# A strand and a helix against a NifU-type domain: edits at the interface

Target, a NifU N-terminal domain-containing protein from unclassified Candidatus Rokubacteria: MMREPDGVGEGEYPECMDLARVYLRVRRGRVVEARFQSYGCGPTIATSSAGTELITGAPLEELVELSSARVERAVGGLPEDRAHAAEVVSAAIRAAARDALGRMGRT

Starting binder, a 64-residue minibinder: PKFYMEVDMSKNSKEVVEEMEENFEEMKKQVEESGDEDDYEELEILYYYFKKIIEIIRRRRQNQ

Computed backbone of the complex, before any changes:
């Protein structure tokens, strides 16, 4: 868990309840700190790591529409039966980015 | 079988890799204690991806 994050987002896959939660700290429109918590199968854990690495240093606006395909490429590809990992992780990242943008607009 | 992992990806590359390796060792012990063949299969998949991710992190960050 990140203390006083600028954005927090969560993704889950209802059929198996895999979960990823992403915490962001943002400065000058860029992610300067990123942390994840993940509970799930091996591929979901691994994809959480790769997705969070992908976004470190990235412009926040780029992350609002981050596709599952881009996350899948970041982890080096996923078997068809494990593609849900990229959906879970990309959803968490998009939600965290949207949360961060929303908080910045309120201040 | 389900695993839990939490990593601060904002740390330097050496610290991130060490944290990931520590988490992996904990998962390995979890699987060894269960002895379940399905858990071993998931650990093998996770290990394959961990090696790839560590390489990606090192390559991506080597300019720092």
């Amino acid at each position: 868990m990140m203390r006083e994050p600028d954005g927090v987002g969560e993704g889950e896959y209802p059929e198996c309840m895999d979960l990823a939660r992403v915490y962001l700290r943002v400065r000058r429109g860029r992610v300067v700190e990123a942390r994840f918590q993940s509970y799930g199968c091996g591929p979901t854990i691994a994809t959480s790591s790769a997705g969070t690495e992908l976004i470190t240093g990235a412009p926040l606006e780029e992350l609002v529409e981050l596709s599952s395909a881009r996350v899948e490429r970041a982890v080096g590809g996923l078997p068809e039966d494990r593609a849900h990992a990229a959906e879970v992780v990309s959803a968490a990242i998009r939600a965290a980015a949207r949360d961060a943008l929303g908080r910045m607009g309120r201040t | 079988p389900k695993f839990y992992m939490e990593v601060d990806m904002s740390k330097n590359s050496k610290e991130v890799v060490e944290e990931m390796e520590e988490n992996f060792e904990e998962m390995k012990k979890q699987v060894e204690e269960s002895g379940d063949e399905d858990d071993y299969e998931e650990l093998e998949i996770l290990y394959y991806y961990f090696k790839k991710i560590i390489e990606i992190i090192r390559r991506r960050r080597q300019n720092q």

NifU-type domains are known as scaffolds for assembling iron-sulfur clusters. Everything here is computed, not measured: the structures are predictions, and the effect of each edit is read from how a structure prediction model rates the interface.

The site has two faces. One is a target strand, Glu33 to Gly40, with Arg35 as its positive charge. The other is mostly helical, running from Gly42 to Leu54, with Ala74 and Val75 nearby. It is largely nonpolar, but Glu53 adds a negative charge. In the starting model, binder residues 3 to 8 form a strand alongside the target's strand, and the binder's second helix, residues 42 to 61, covers the helical face. Each candidate below changes the best design so far, which at the outset is the starting binder.

## Met5Tyr + Met20Asn

Binder Met5 sits mid-strand, packing on target Phe36 and Ile45 while its backbone hydrogen-bonds with Ser38. Met20, on the first helix, only grazes Ser49. This candidate makes the first Tyr and the second Asn. The pair is expected to hurt, so the starting binder stays the best design so far. The model settles on no reliable placement, which leaves no new contacts to read and no way to divide the blame between the two edits.

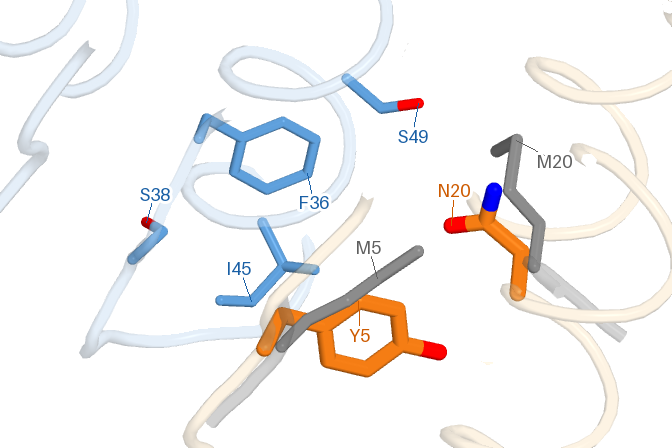
Met5Tyr and Met20Asn, with the old side chains gray, the new ones orange, and target residues Phe36, Ser38, Ile45 and Ser49 blue. The close-ups each come from a single predicted structure, whose polar contacts are dashed; the description keeps to bonds found in a majority of the models.

## Glu6Asp + Ile56Val

Glu6 forms a salt bridge with target Arg35 and hydrogen-bonds to Gln37 and the backbone of Met1. Ile56, on the second helix, lightly touches Ala74. Both edits shorten a side chain and keep its character. The candidate is expected to make no real difference, and it is not carried forward. Asp6 keeps Arg35 and Gln37 but loses Met1, while Val56 has no lasting contact. Keeping the negative charge beside Arg35 probably limits the damage.

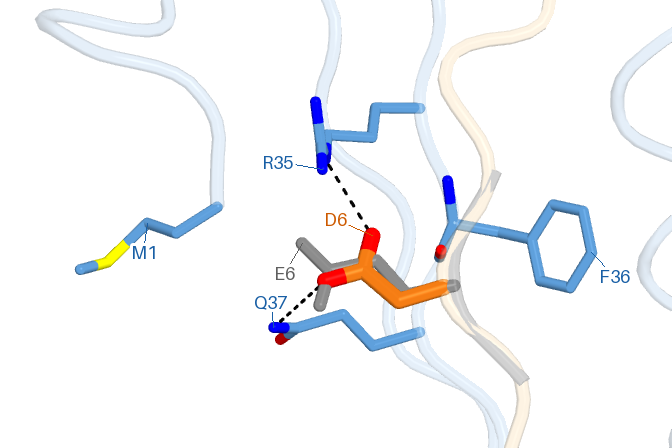
Glu6Asp beside target residues Met1, Arg35, Phe36 and Gln37.

## Met9His

Met9 follows the binder's strand. Its backbone bonds with target Ala34, and its side chain packs on Phe36, Thr52 and Glu53. Changing it to His, alone, is expected to help, and this candidate becomes the best design so far. His9 keeps all those contacts, adds packing on Ser49, and hydrogen-bonds to Ser49 and Glu53. A likely reason is that His, unlike Met, can offer polar groups to these polar neighbors.

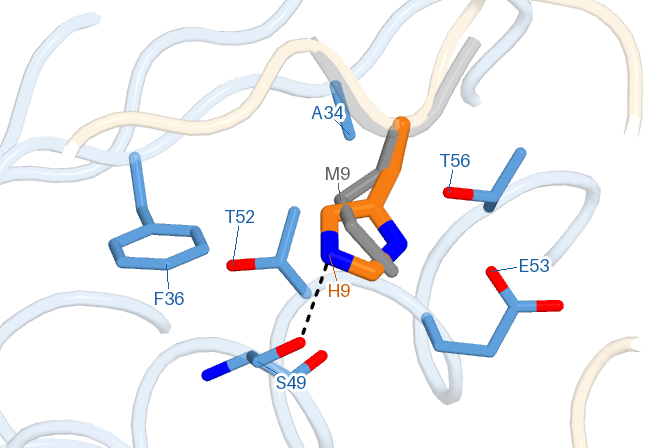
Met9His among target residues Ala34, Phe36, Ser49, Thr52, Glu53 and Thr56.

## Ser10Thr

Ser10 packs on target Glu33 and bonds to Ala34 twice over, once through its own backbone and once through its side chain. Thr keeps the hydroxyl and adds a methyl group. The edit is expected to hurt, so the His9 design remains the best so far. Thr10 still packs on Glu33 and keeps the side-chain bond, but the backbone pairing with Ala34 is gone. The extra bulk may be what disturbs it.

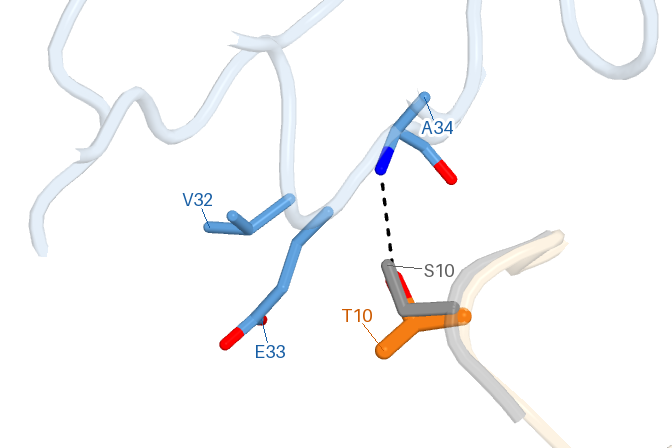
Ser10Thr near target residues Val32, Glu33 and Ala34.

## Glu6Ser + His9Met

Here Glu6, partner of target Arg35 and Gln37, becomes Ser, and His9, which reaches Ser49 and Glu53, returns to Met. Together the edits are expected to hurt badly, and the best design so far stands. No dependable pose emerges, so there are no contacts to compare. The candidate gives up both a negative charge facing Arg35 and the polar side chain at 9, and it cannot say which loss weighs more.

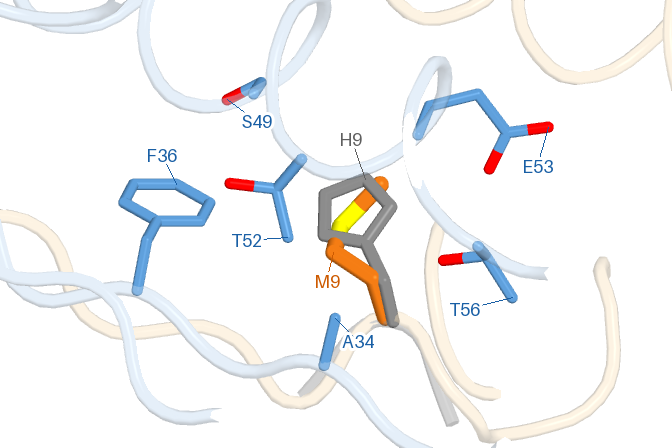
His9Met among target residues Ala34, Phe36, Ser49, Thr52, Glu53 and Thr56.

## Asp8Glu + Glu42Ile

Asp8 packs on target Arg35 and pairs with its charge. Glu42, at the start of the interface on the second helix, forms a salt bridge with Arg82 and bonds to the backbone of Gly42. The candidate lengthens the first and makes the second greasy. It is expected to hurt, and is dropped. Glu8 keeps Arg35 but now lies near the like charge of Glu33, while Ile42 holds no steady contact. An uncharged Ile cannot replace the salt bridge to Arg82, a probable part of the cost.

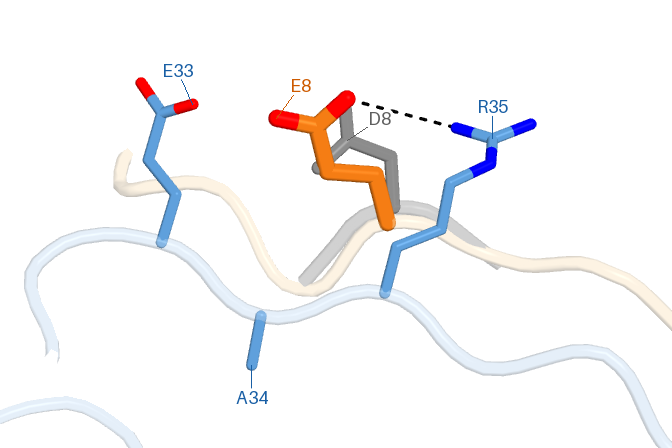
Asp8Glu beside target residues Glu33, Ala34 and Arg35.

## Arg60Asn

Arg60, near the end of the second helix, forms a salt bridge with target Glu53, packs on it, and bonds to the backbone of Glu53 and Thr56. Asn is shorter and uncharged. The change is expected to be close to neutral, and the best design so far is kept. Asn60 retains a single hydrogen bond to Glu53. The contacts alone would suggest a larger penalty; neighboring Arg61, which also pairs with Glu53, may cushion the loss.

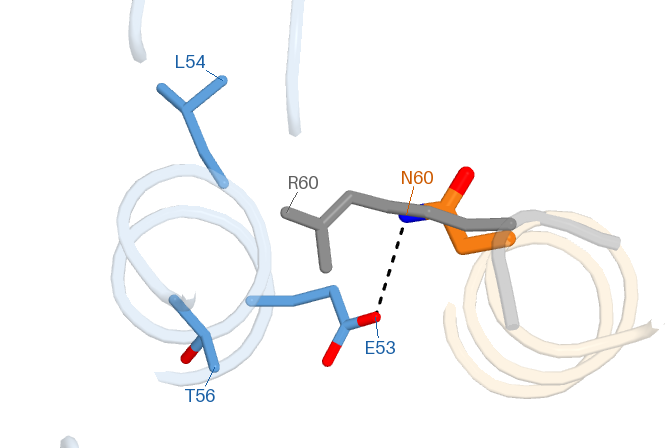
Arg60Asn near target residues Glu53, Leu54 and Thr56.

## Tyr49Arg

Tyr49 lies mid-helix, packing on target Ala46, Val75 and Leu78 and bonding to the backbone of Gly77. Arg swaps an aromatic ring for a long positive chain. That is expected to hurt, so Tyr49 stays. Arg49 still packs on Ala46 and bonds to the backbone of Val75 and Gly77, but the packing on Val75 and Leu78 disappears. The likely lesson is that hydrogen bonds do not make up for lost nonpolar surface here.

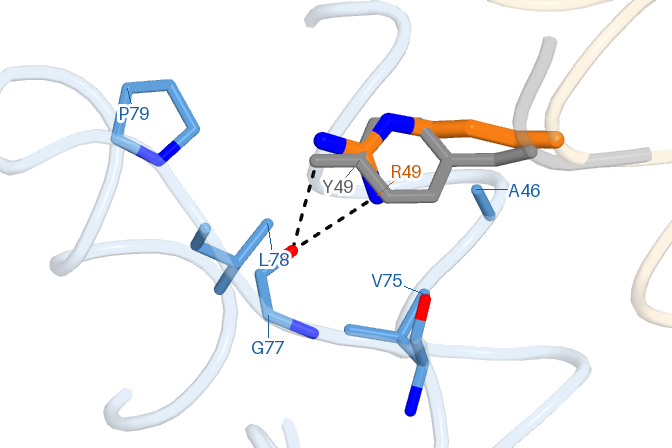
Tyr49Arg with target residues Ala46, Val75, Gly77, Leu78 and Pro79.

## Glu6Gln + Asp8Arg

Both residues face target Arg35 with negative charge, and Glu6 also bonds to Gln37. This candidate neutralizes Glu6 and reverses Asp8. It is expected to hurt severely, and the best design so far is unchanged. No trustworthy interface is predicted. Placing a positive Arg8 where Asp8 met a positive Arg35 should cause repulsion, though the share owed to Gln6 cannot be separated.

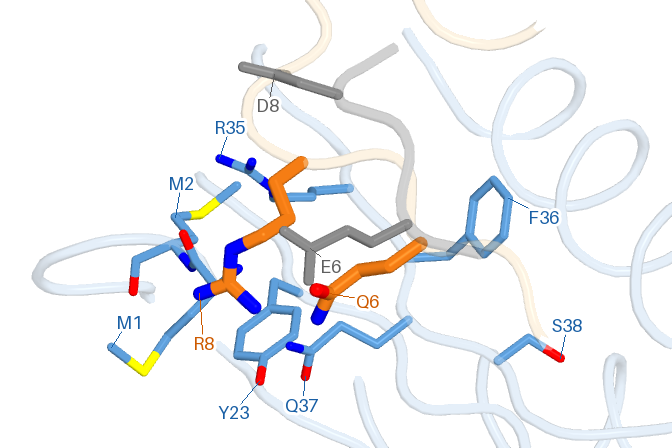
Glu6Gln and Asp8Arg, laid onto the earlier design's pose, with target residues Met1, Met2, Tyr23, Arg35, Phe36, Gln37 and Ser38.

## Met5Glu

Back to Met5, whose side chain rests on target Phe36 and Ile45. This time the edit is Glu, and it comes alone. A large loss is expected, and Met5 is retained. The model finds no convincing pose. The inference is simple: a charged side chain is poorly suited to a spot between two nonpolar residues.

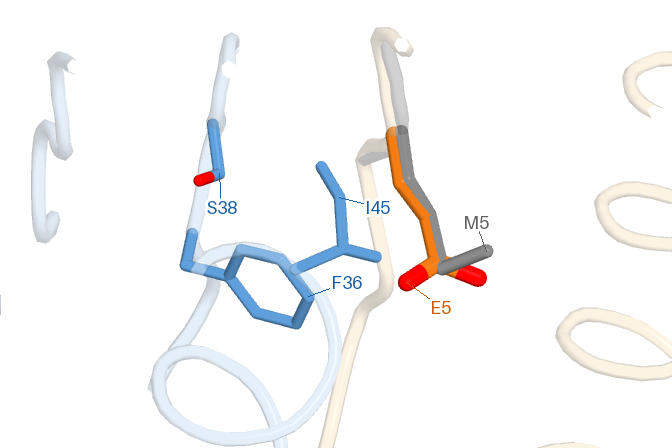
Met5Glu near target residues Phe36, Ser38 and Ile45.

## Tyr4Ile + Asp8Glu

Tyr4 packs on target Ser38 and Tyr39 and hydrogen-bonds to Gln37; Asp8 pairs with Arg35. The candidate turns Tyr4 into Ile and lengthens Asp8 to Glu. Together they are expected to hurt a great deal, so neither is kept. Again there is no firm pose to inspect. Ile has no hydroxyl with which to bond to Gln37, a plausible contribution, but the two edits were made together.

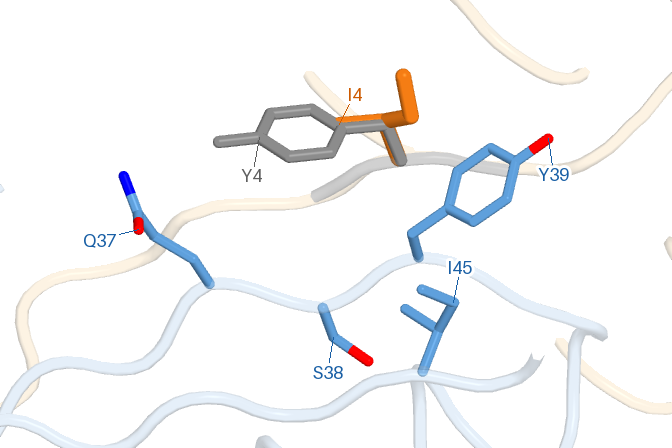
Tyr4Ile beside target residues Gln37, Ser38, Tyr39 and Ile45.

## Lys2Ser

Lys2 reaches across the edge of the site. It forms a salt bridge with target Asp18, bonds to the backbone of Cys16 and Met17, and packs on Tyr39 and Gly40. Ser is small and neutral. The swap is expected to hurt, and Lys2 stays. Ser2 keeps only the packing on Tyr39 and Gly40. The lost length and positive charge probably account for the drop.

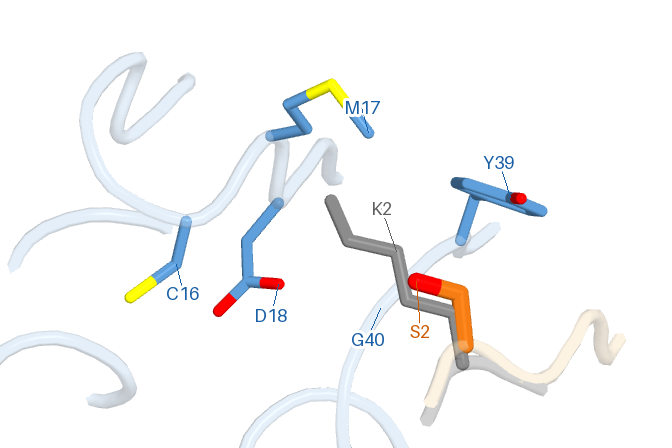
Lys2Ser with target residues Cys16, Met17, Asp18, Tyr39 and Gly40.

## Arg60Lys

Position 60 returns, with Arg60 still paired to target Glu53 and bonded to the backbone of Glu53 and Thr56. Lys keeps the positive charge in a different head group. The edit is expected to help, and Lys60 joins His9 in the best design so far. Yet the listed contacts are the same before and after, so they don't explain the gain.

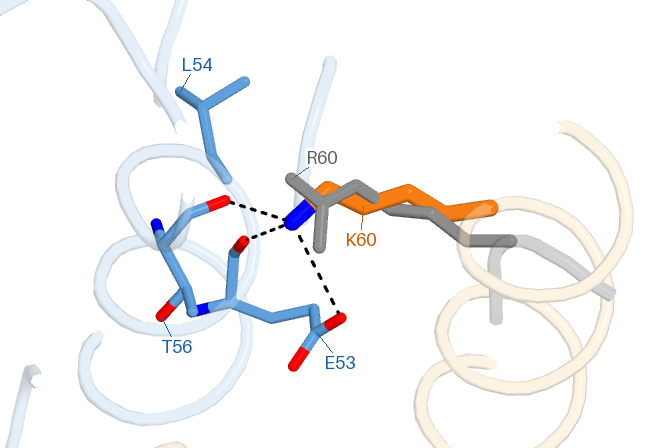
Arg60Lys near target residues Glu53, Leu54 and Thr56.

## Ile53Ala

Ile53 packs on target Ala46, Ser49 and Ala50 from the middle of the second helix. Ala removes most of that side chain. Made alone, the edit is expected to hurt, and Ile53 is kept. Ala53 only brushes the same three residues, and Tyr49 loses its packing on Ala46. Reduced nonpolar contact is the likely reason.

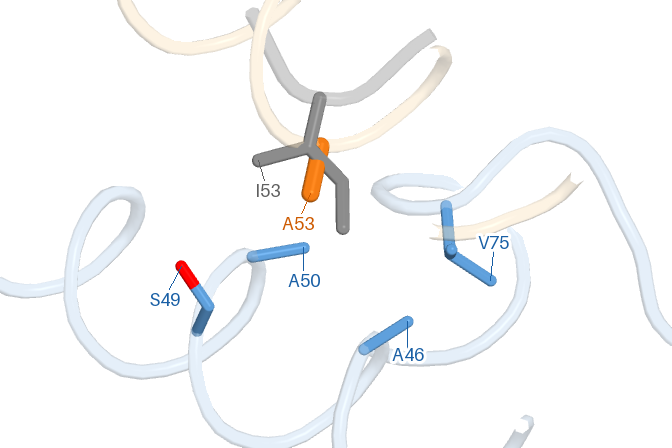
Ile53Ala with target residues Ala46, Ser49, Ala50 and Val75.

## Asp8Met

In the current model Asp8 packs on target Arg35. Met is similar in reach to Glu but has no charge. The edit is expected to hurt, so Asp8 remains. Met8 packs on target Met2 as well as Arg35, and binder Glu19 now forms a salt bridge with Arg35. Even so, His9 and Ser10 each lose a side-chain bond to the target's backbone. Losing a negative charge beside Arg35 may well matter.

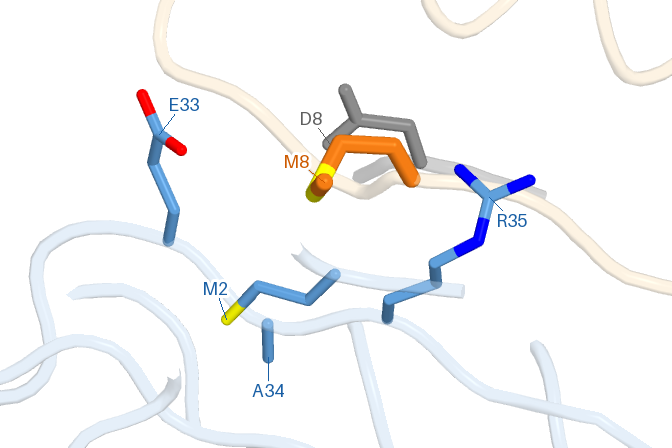
Asp8Met beside target residues Met2, Glu33, Ala34 and Arg35.

## Ser13Ala + Ile56Phe

Ser13, on the first helix, has no steady target contact. Ile56 lightly touches target Ala74. The edits are Ala at 13 and Phe at 56. This candidate is expected to help greatly, and both changes enter the best design so far. Phe56 packs on Glu53, Leu54 and Ala74, and Lys60 now packs on Leu54 too. Ala13 still touches nothing, so the larger aromatic side chain is the likelier source, though the pair was never split.

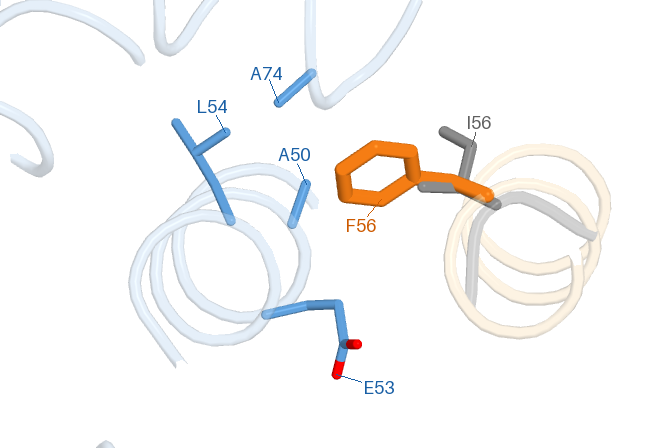
Ile56Phe with target residues Ala50, Glu53, Leu54 and Ala74.

## His9Met + Lys60Arg

This candidate takes two positions back to their starting residues: His9, with its bonds to target Ser49 and Glu53, becomes Met, and Lys60, paired with Glu53, becomes Arg. It is expected to hurt heavily, and both residues stay as they were. Met9 keeps its backbone bond to Ala34 but loses every contact with Ser49; Arg60 holds its salt bridge. The missing polar contacts at 9 are a probable cause, with Arg60's share unknown.

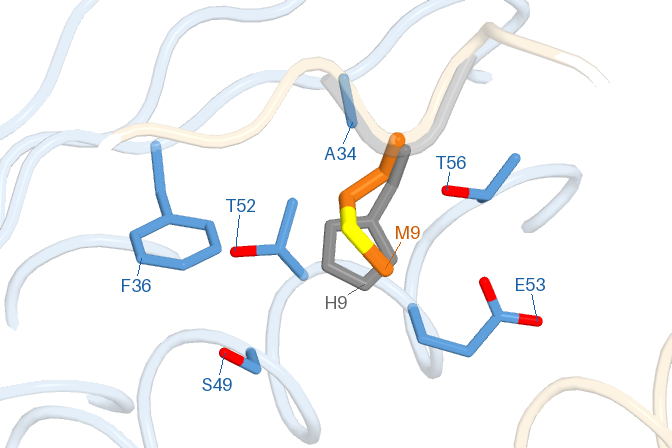
His9Met among target residues Ala34, Phe36, Ser49, Thr52, Glu53 and Thr56.

## Phe50Met + Ile53Ala

Phe50 has no steady target contact, while Ile53 packs on target Ala46 and Ser49. The candidate makes them Met and Ala. It is expected to help, and becomes the best design so far. Met50 grazes Ala46, Ala53 packs on Ala50, and Met20 and Lys52 gain packing on Ser49 and Val75. Ile53Ala alone was predicted to hurt, but that was before Phe56 arrived, so either Met50 or the changed surroundings could explain the reversal.

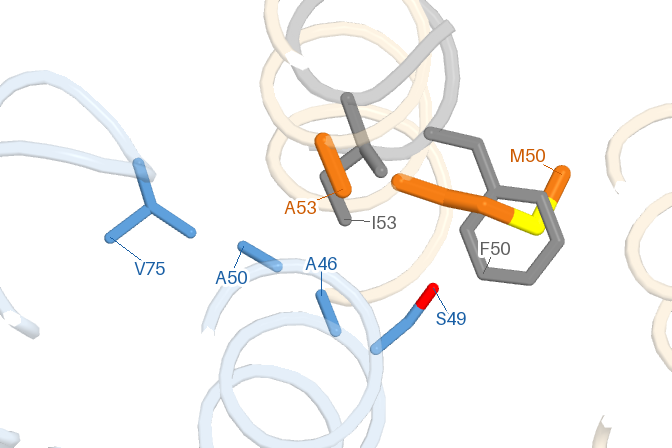
Phe50Met and Ile53Ala with target residues Ala46, Ser49, Ala50 and Val75.

## The design that stands at the end

The overall best carries Met9His, Ser13Ala, Phe50Met, Ile53Ala, Ile56Phe and Arg60Lys, and is expected to be far better than the starting binder: PKFYMEVDHSKNAKEVVEEMEENFEEMKKQVEESGDEDDYEELEILYYYMKKAIEFIRRKRQNQ

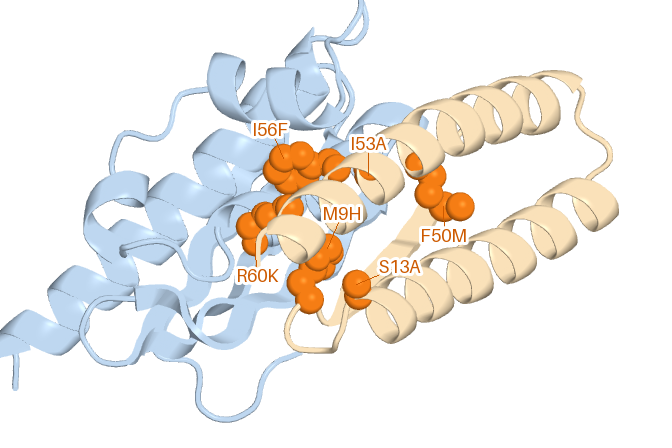
The whole final complex, target pale blue and binder pale orange, with the side chains that differ from the start as orange spheres.

## What this target wants from a binder

The predictions favor a strand that matches its neighbors residue by residue. Position 5 wants a nonpolar side chain against target Phe36 and Ile45; Glu alone is predicted to be very costly. Position 8 favors Asp near Arg35, since Met alone looks worse, and every candidate with Glu or Arg there also falls, though always with a second edit. Position 6 seems to want a negative charge: Asp is tolerated, while Ser and Gln appear only in failing pairs. Tyr4 is worth keeping, with similar doubt.

At the edges, Lys2 suits Asp18, and small Ser10 suits the backbone of Ala34. His9 is the clearest gain on this side, reaching Ser49 and Glu53.

On the second helix, the predictions favor aromatic Tyr49 near Val75 and Leu78, and probably Phe56 over Leu54 and Ala74. Position 60 does best with Lys, although Arg and Asn rate about alike, so charge is not the whole story. Glu42 plausibly serves Arg82, but was tested only in a pair. Position 53 depends on context: Ala looks harmful in one background and acceptable in another.

What to avoid is charge against the nonpolar patch, positive charge facing Arg35, and trimming side chains that span polar partners. Whether any of these designs truly binds remains unknown.